Engineer: The target is an ATP-dependent DNA ligase from an unclassified Phycicoccus, possibly just one domain.

Target sequence: MSVEQGSGRPVFVLHEHDKPQHHFDLRLEEDGVLRSWAVPRGLPTSPAKDRLAVPVDDHALDHATYEDETKSIADAGWWELEDRNDRRTVFVLHGRRGARRYALVSTEQGALLHLLKDQPHT

Starting minibinder: QELARAFGGISKRDLALEILITAIVMYGKYREHGSDGSSRASRRFRRFLRRAKRILRANGISISEFRKDLNPDNFRELYRALEQ

This is the structural model for those sequences.
Amino acid sequence: MSVEQGSGRPVFVLHEHDKPQHHFDLRLEEDGVLRSWAVPRGLPTSPAKDRLAVPVDDHALDHATYEDETKSIADAGWWELEDRNDRRTVFVLHGRRGARRYALVSTEQGALLHLLKDQPHT
Amino acid sequence: QELARAFGGISKRDLALEILITAIVMYGKYREHGSDGSSRASRRFRRFLRRAKRILRANGISISEFRKDLNPDNFRELYRALEQ
């Protein structure tokens, strides 16, 4: 059994939770797990207004399709890395309503999730 | 520079609200597993709560400002945890 090099479409899921307080979790497949962040008020919808992203525990890959009475999939698809350094990761989420480019940026206030102005065309 | 394009900013009030929601979520996980007191979830929750307190104090923000943004039971528990 070998690692599949041609499976370069790692999955993402945005989970929406009703309890204990309405919130979202963003999960990105990487290195055989779902790297996860709490994004309490969801993904940013404007380049002018960032969202907090708080790292949480990794999840197993099969969690990407998990739902129950209080947790649902708000968006899902695949993602691709565009750039990464010590303080930021730039990536594209290919979700249900198209592709959107984000940056996850480390700051003294914590990690922020930013919607970039320069978005994929077509 | 790409870093300059990456920042839109976050108001201190929005940051505080998002931190408070995260604290509620972490408290839920802490209660579920954190009776041990020394668990990773418990340590993460307590560290995060200290950060939340610092931000609120630094900006003169009272948790009362967020009563309408949070479920009443969550607000009550969070208020008690942060206003000691």
């Amino acid at each position: 059994m070998s690692v599949e090099q041609g499976s370069g479409r790692p999955v993402f899921v945005l989970h929406e939770h009703d309890k204990p307080q309405h919130h979202f979790d963003l999960r990105l497949e990487e290195d055989g797990v779902l790297r996860s962040w709490a994004v309490p008020r969801g993904l940013p919808t404007s380049p002018a207004k960032d969202r907090l992203a708080v790292p949480v525990d990794d999840h197993a890959l099969d969690h990407a399709t998990y739902e129950d009475e209080t947790k649902s999939i708000a968006d899902a698809g695949w993602w691709e890395l565009e750039d990464r350094n010590d303080r930021r990761t730039v990536f594209v989420l290919h979700g249900r309503r198209g592709a959107r480019r984000y940056a996850l940026v480390s700051t003294e206030q914590g990690a922020l999730l930013h919607l970039l102005k320069d978005q994929p065309h077509t | 520079q790409e870093l300059a394009r990456a920042f839109g900013g976050i108001s201190k009030r929005d940051l505080a609200l998002e931190i408070l929601i995260t604290a509620i979520v972490m408290y839920g996980k802490y209660r579920e597993h954190g009776s041990d007191g020394s668990s990773r979830a418990s340590r993460r929750f307590r560290r995060f709560l200290r950060r939340a307190k610092r931000i609120l104090r630094a900006n003169g923000i009272s948790i009362s400002e967020f009563r309408k943004d949070l479920n009443p039971d969550n607000f009550r528990e969070l208020y008690r945890a942060l206003e000691q």

Analyst: All structures and effects on binding here are computed estimates, untested by experiment.

Engineer: What does R5Q+G9W do to the binder?

Analyst: Predicted affinity decreases sharply. The binder's loop residue Gly9 forms backbone hydrogen bonds with the target's Asp50, whereas Trp9 only grazes the target's Ala48. Neighboring Ile10 also loses the target's Leu112, suggesting a disturbed loop. Position 5 has no lasting contact either way.

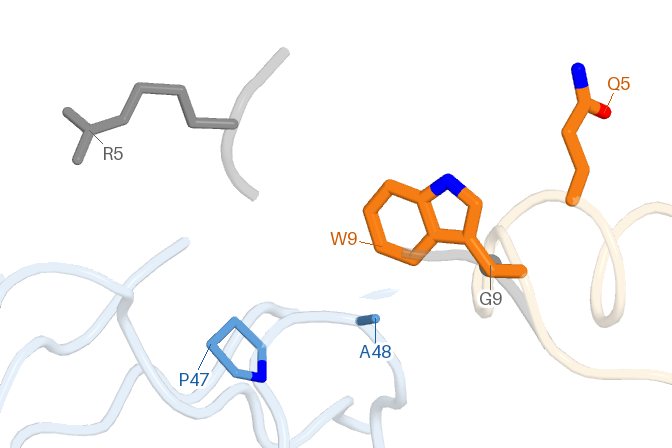
R5Q+G9W near target Pro47 and Ala48, with the old binder overlaid on the new pose, old side chains gray, new ones orange and target residues blue. Dashes in these pictures mark polar contacts in a single prediction; the text follows the consensus of the predictions, so the two can differ.

Engineer: And E2A+E18P?

Analyst: The modelled interface deteriorates. Glu18, in the binder's first helix, forms salt bridges with target Arg41 and Arg51 and a hydrogen bond to the target's Leu52 backbone. Proline keeps only nonpolar contacts with target Pro40 and Leu52, and may strain the helix. Position 2 stays out of the interface.

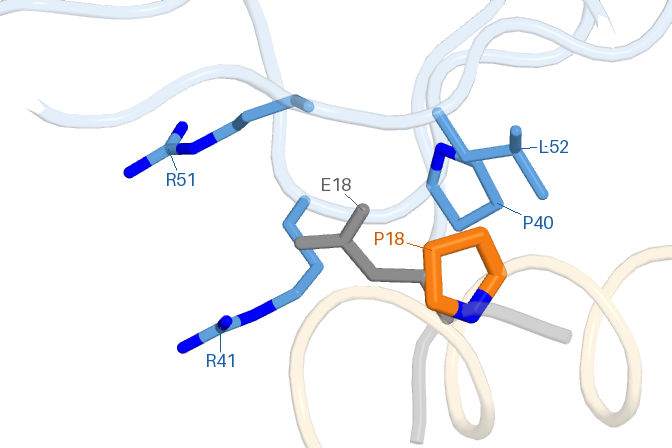
E18P beside target Pro40, Arg41, Arg51 and Leu52.

Engineer: How does V25L+N71A fare?

Analyst: Predicted binding is stronger, and this becomes the working design. In the first helix, Val25 rests against target His23, while the longer leucine also reaches Pro20, plausibly burying more nonpolar surface. The binder's loop position 71 keeps its hydrogen bond to target Gln21, which uses the backbone and needs no asparagine. Neither mutation can take sole credit.

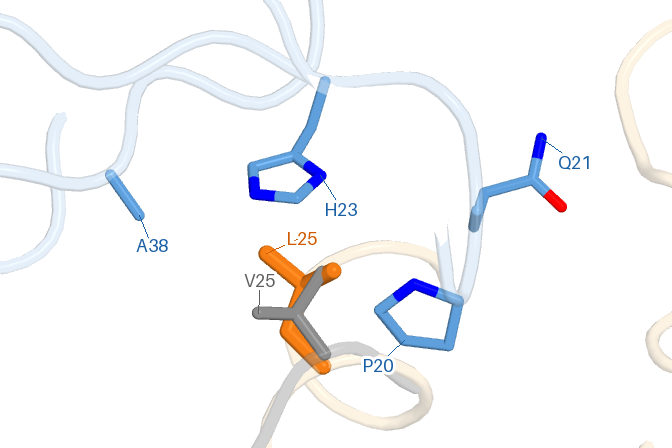
V25L among target Pro20, Gln21, His23 and Ala38.

Engineer: What about F7Y+L70N?

Analyst: It is predicted to destabilize the complex considerably. Tyr7 meets target Val105 as phenylalanine does, and Asn70 turns a glancing loop contact with target Gln21 into a backbone hydrogen bond. However, the binder shifts, losing contacts at target Asp50 and Gln109, which may outweigh that gain.

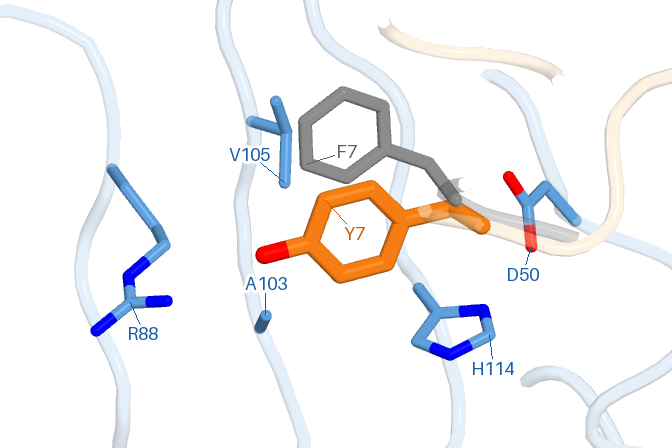
F7Y near target Asp50, Val105 and His114.

Engineer: What happens with D14S+I21K?

Analyst: Predicted affinity falls steeply, and the binder has no reliable placement. In the working design's first helix, Asp14 pairs with target Arg41, and Ile21 lies against target Gln21, Pro40 and Arg41. Removing an acid while putting a positive charge near that arginine is a likely cause.

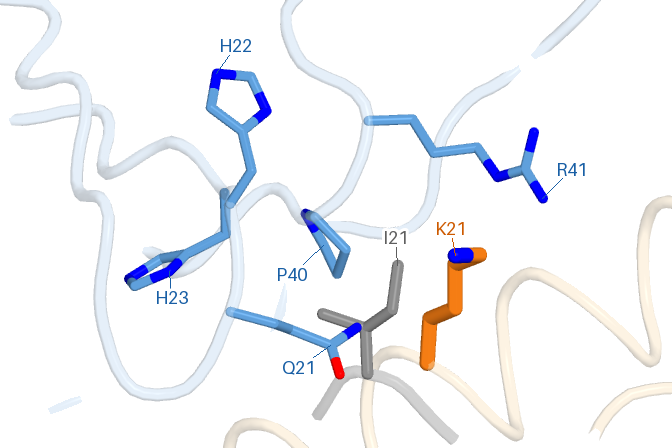
I21K near target Gln21, Pro40 and Arg41.

Engineer: And G9Y+E18D?

Analyst: The pair is predicted to be tolerated, with no real gain, so the working design stays. Tyr9 preserves the backbone bonds to target Asp50, so glycine is not indispensable there. The shorter Asp18 loses the salt bridge to target Arg51 but keeps the one to Arg41 and the bond to Leu52, which apparently suffice.

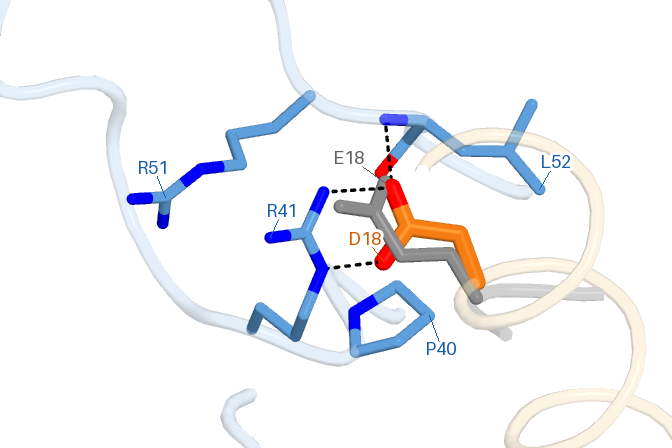
E18D beside target Pro40, Arg41, Arg51 and Leu52.

Engineer: How about E18A+L70F?

Analyst: This is predicted to be highly damaging, leaving the binding position uncertain. Alanine cannot supply Glu18's salt bridges or side-chain hydrogen bond. That seems the likelier cause, since Leu70 only brushes target Gln21, but phenylalanine could contribute.

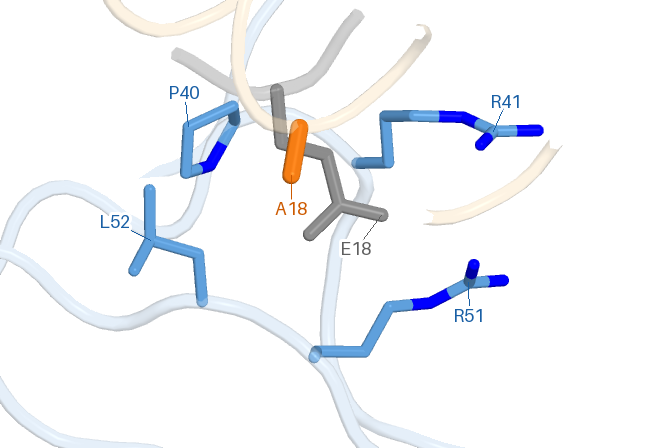
E18A overlaid on the earlier pose, near target Pro40, Arg41, Arg51 and Leu52.

Engineer: What does D14E+E18W+T22M do?

Analyst: Predicted binding is far weaker, again without a trustworthy arrangement. Position 14 stays acidic, but tryptophan removes the charge facing the target's arginines, and methionine enlarges the side chain beside target Val54. Lost charge pairing and crowding along the first helix are both plausible.

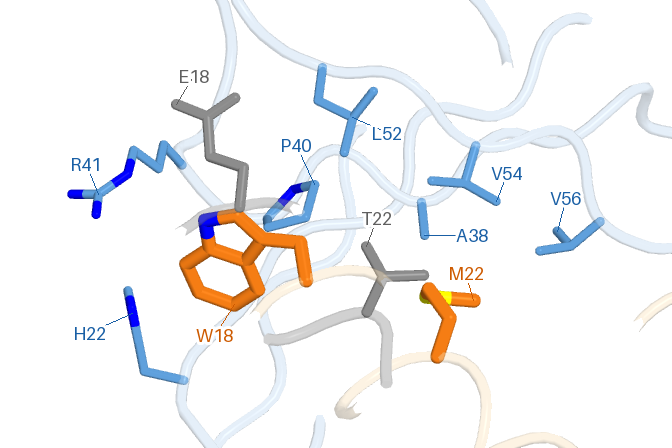
E18W and T22M near target Pro40, Arg41, Leu52 and Val54.

Engineer: And A6R+T22I+G28A?

Analyst: The modelled interface improves, making this the new working design. Ile22 keeps threonine's contact with target Val54 and adds Pro40, suiting that nonpolar patch. Ala28 settles against target Pro20, which glycine hardly reaches, and alanine generally favors helices. Arg6 has no stable partner. The binder's second helix also gains hydrogen bonds, from Arg44 to the target's Pro55 backbone and from its own Arg51 to the target's Gln109 backbone. The mutations' separate contributions are unresolved.

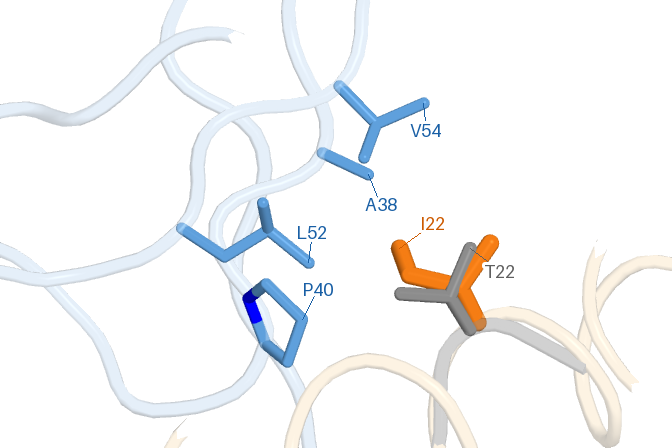
T22I among target Ala38, Pro40, Leu52 and Val54.

Engineer: What comes of R40Q+L70Q?

Analyst: Predicted affinity decreases greatly. Gln40, in the second helix, loses arginine's salt bridge to target Asp57. The binder's Arg44 takes over that pairing but releases Pro55, and its Phe48 leaves target Val54. As with asparagine earlier, position 70 gains a backbone bond to target Gln21 without rescuing the variant.

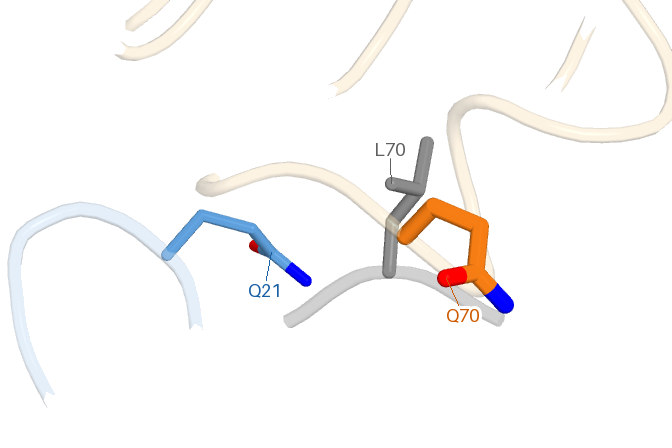
L70Q beside target Gln21.

Engineer: How does I22V+I24V+A71P compare?

Analyst: It is predicted to destabilize the complex. Val22 retains target Pro40 and Val54, while Val24 trades target Gln21 for Pro20. Proline, lacking a backbone NH, loses position 71's bond to Gln21, and the binder's Asn74 loses its bonds to Pro20 and Gln21. That broken network may explain the decline.

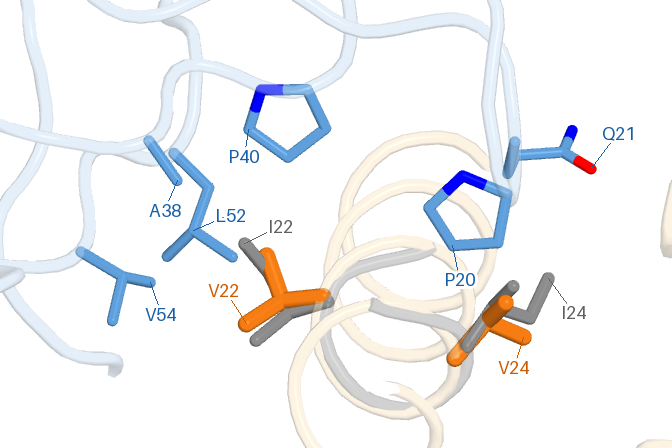
I22V and I24V near target Pro20, Gln21, Pro40 and Val54.

Engineer: What about F48Y+A71K?

Analyst: Predicted affinity is essentially unchanged, so the working design stands. Tyr48 covers target Val54 as phenylalanine does. Lys71 keeps the backbone bond to target Gln21 and adds a salt bridge and hydrogen bond to target Asp18. These bring no evident benefit, perhaps because water competes for such partners.

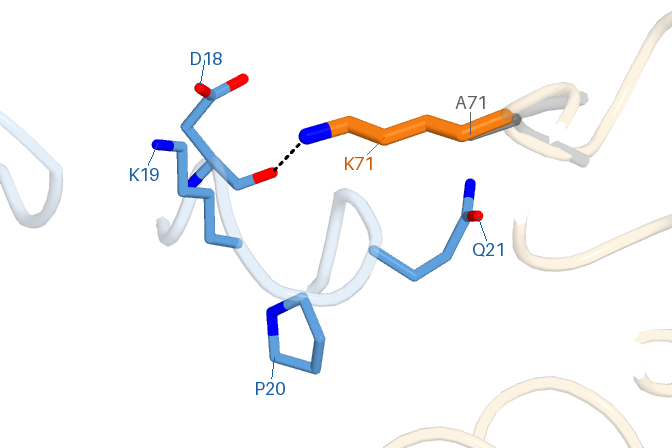
A71K near target Asp18, Lys19, Pro20 and Gln21.

Engineer: And R44E+A71L?

Analyst: The modelled interface holds about level, and neither mutation is kept. Glu44 gives up arginine's bond to target Pro55, while Leu71 preserves the backbone bond to target Gln21 and also leans against it. Either the lost bond matters little or the added packing offsets it.

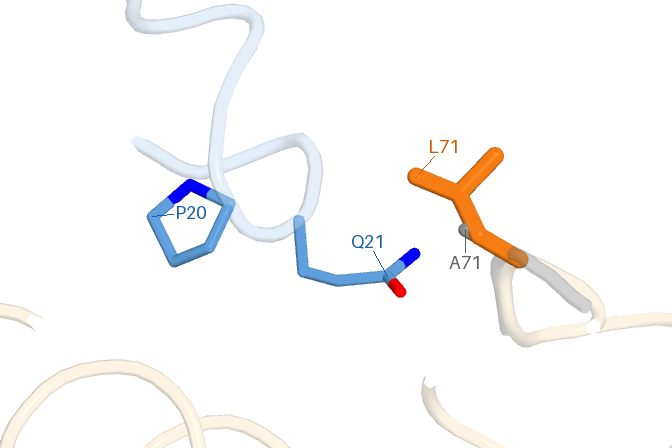
A71L beside target Pro20 and Gln21.

Engineer: What does E18Y+R51L do?

Analyst: Predicted binding is much weaker, with no dependable docking geometry. Tyrosine cannot replace Glu18's salt bridge to target Arg41, and leucine cannot make the side-chain hydrogen bond from the binder's Arg51 to target Gln109. Either loss could matter.

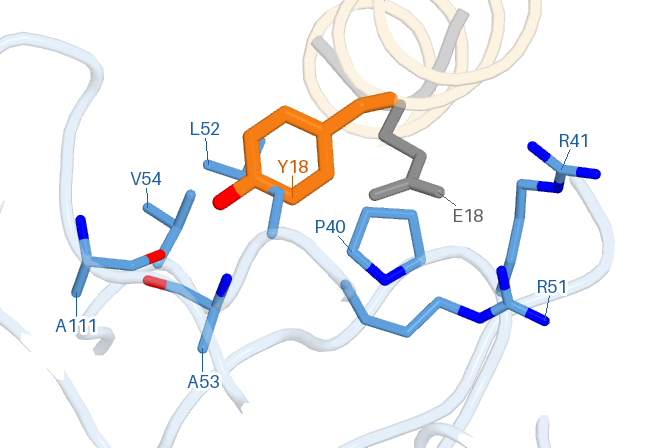
E18Y overlaid on the earlier pose, near target Pro40, Arg41, Arg51 and Leu52.

Engineer: How about F7T+D69L+A71L?

Analyst: The modelled interface deteriorates severely. The small Thr7 loses phenylalanine's contact with target Thr107. Position 69 remains marginal, but Leu71 now lacks its backbone bond to target Gln21, and the binder's Asn74 loses Gln21 too. Since A71L is tolerated alongside R44E, the accompanying mutations here are the stronger suspects.

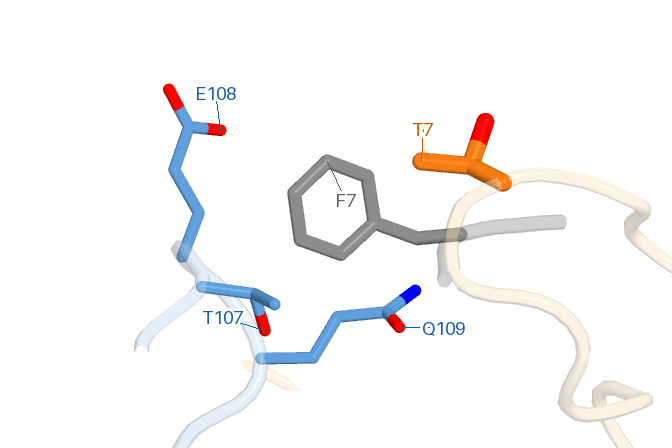
F7T near target Thr107, Glu108 and Gln109.

Engineer: And R6K+E18T?

Analyst: Predicted affinity drops substantially. Position 6 still has no consistent contact. Thr18 touches target Pro40 and Leu52 but loses the Arg41 salt bridge and the Leu52 hydrogen bond. The binder's Arg13 also ends up near target Arg41, probably adding repulsion.

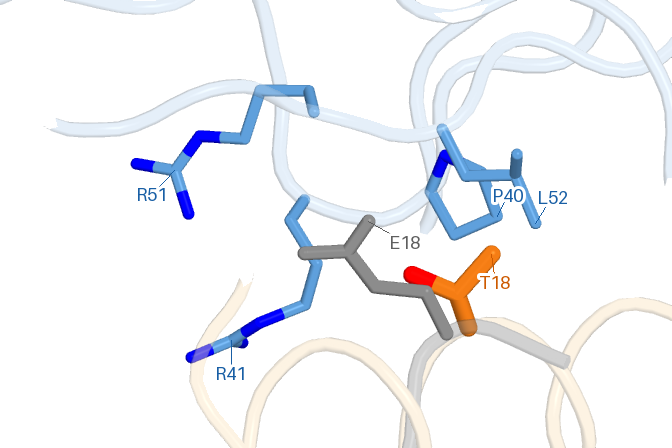
E18T beside target Pro40, Arg41, Arg51 and Leu52.

Engineer: What happens with R6K+E18Q+L25R?

Analyst: The combination is predicted to be very damaging. Lys6 again finds no partner. Gln18 keeps the bond to target Leu52 but, being neutral, loses the Arg41 salt bridge. Arg25 gives up target Pro20 and pairs with target Asp25, yet sits near the like-charged Arg27. The result fits a need for charge at position 18, though Arg25 may share the blame.

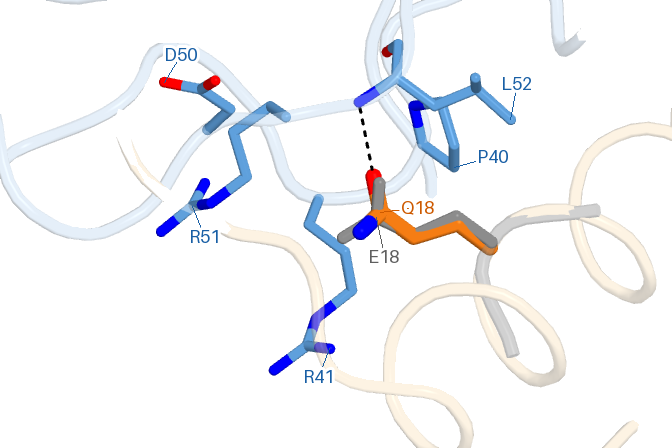
E18Q near target Pro40, Arg41, Arg51 and Leu52.

Engineer: Which design is best overall?

Analyst: The working design carrying A6R+T22I+V25L+G28A+N71A, whose predicted binding is far stronger than the starting binder's, with a confidently modelled interface.

Its sequence: QELARRFGGISKRDLALEILIIAILMYAKYREHGSDGSSRASRRFRRFLRRAKRILRANGISISEFRKDLAPDNFRELYRALEQ

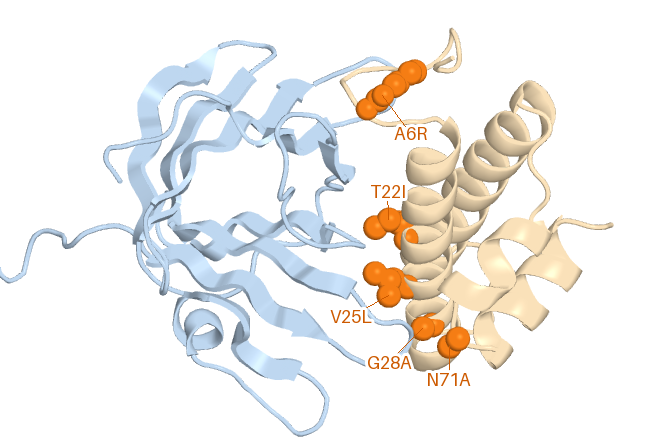
The final complex, with the target pale blue, the binder pale orange and side chains differing from the start as orange spheres.

Engineer: What does this target want from a binder?

Analyst: The predictions favor a first helix presenting acids to a basic patch: Asp14 toward target Arg41 and Lys49, and glutamate or aspartate at 18 toward Arg41 and the Leu52 backbone. Alongside, they favor aliphatic side chains, with Ile21 and Ile22 around target Pro40, Ile22 also on Val54, Leu25 on Pro20 and His23, and a small Ala28 on Pro20.

The flanks appear to need backbone hydrogen bonds from binder position 9 to target Asp50 and from 71 to Gln21, supported by the polar Asn74. Position 71 accepts varied side chains. The binder's Phe7, Ile10 and an aromatic at 48 supply further packing, while its Arg40 and Arg51 engage target Asp57 and Gln109.

Because mutations come in groups, the cautions are inferences. The predictions argue against removing the acid at 18, placing positive charges at 21 or 25, replacing Phe7 or Leu70, and introducing tryptophan at 9 or proline at 71.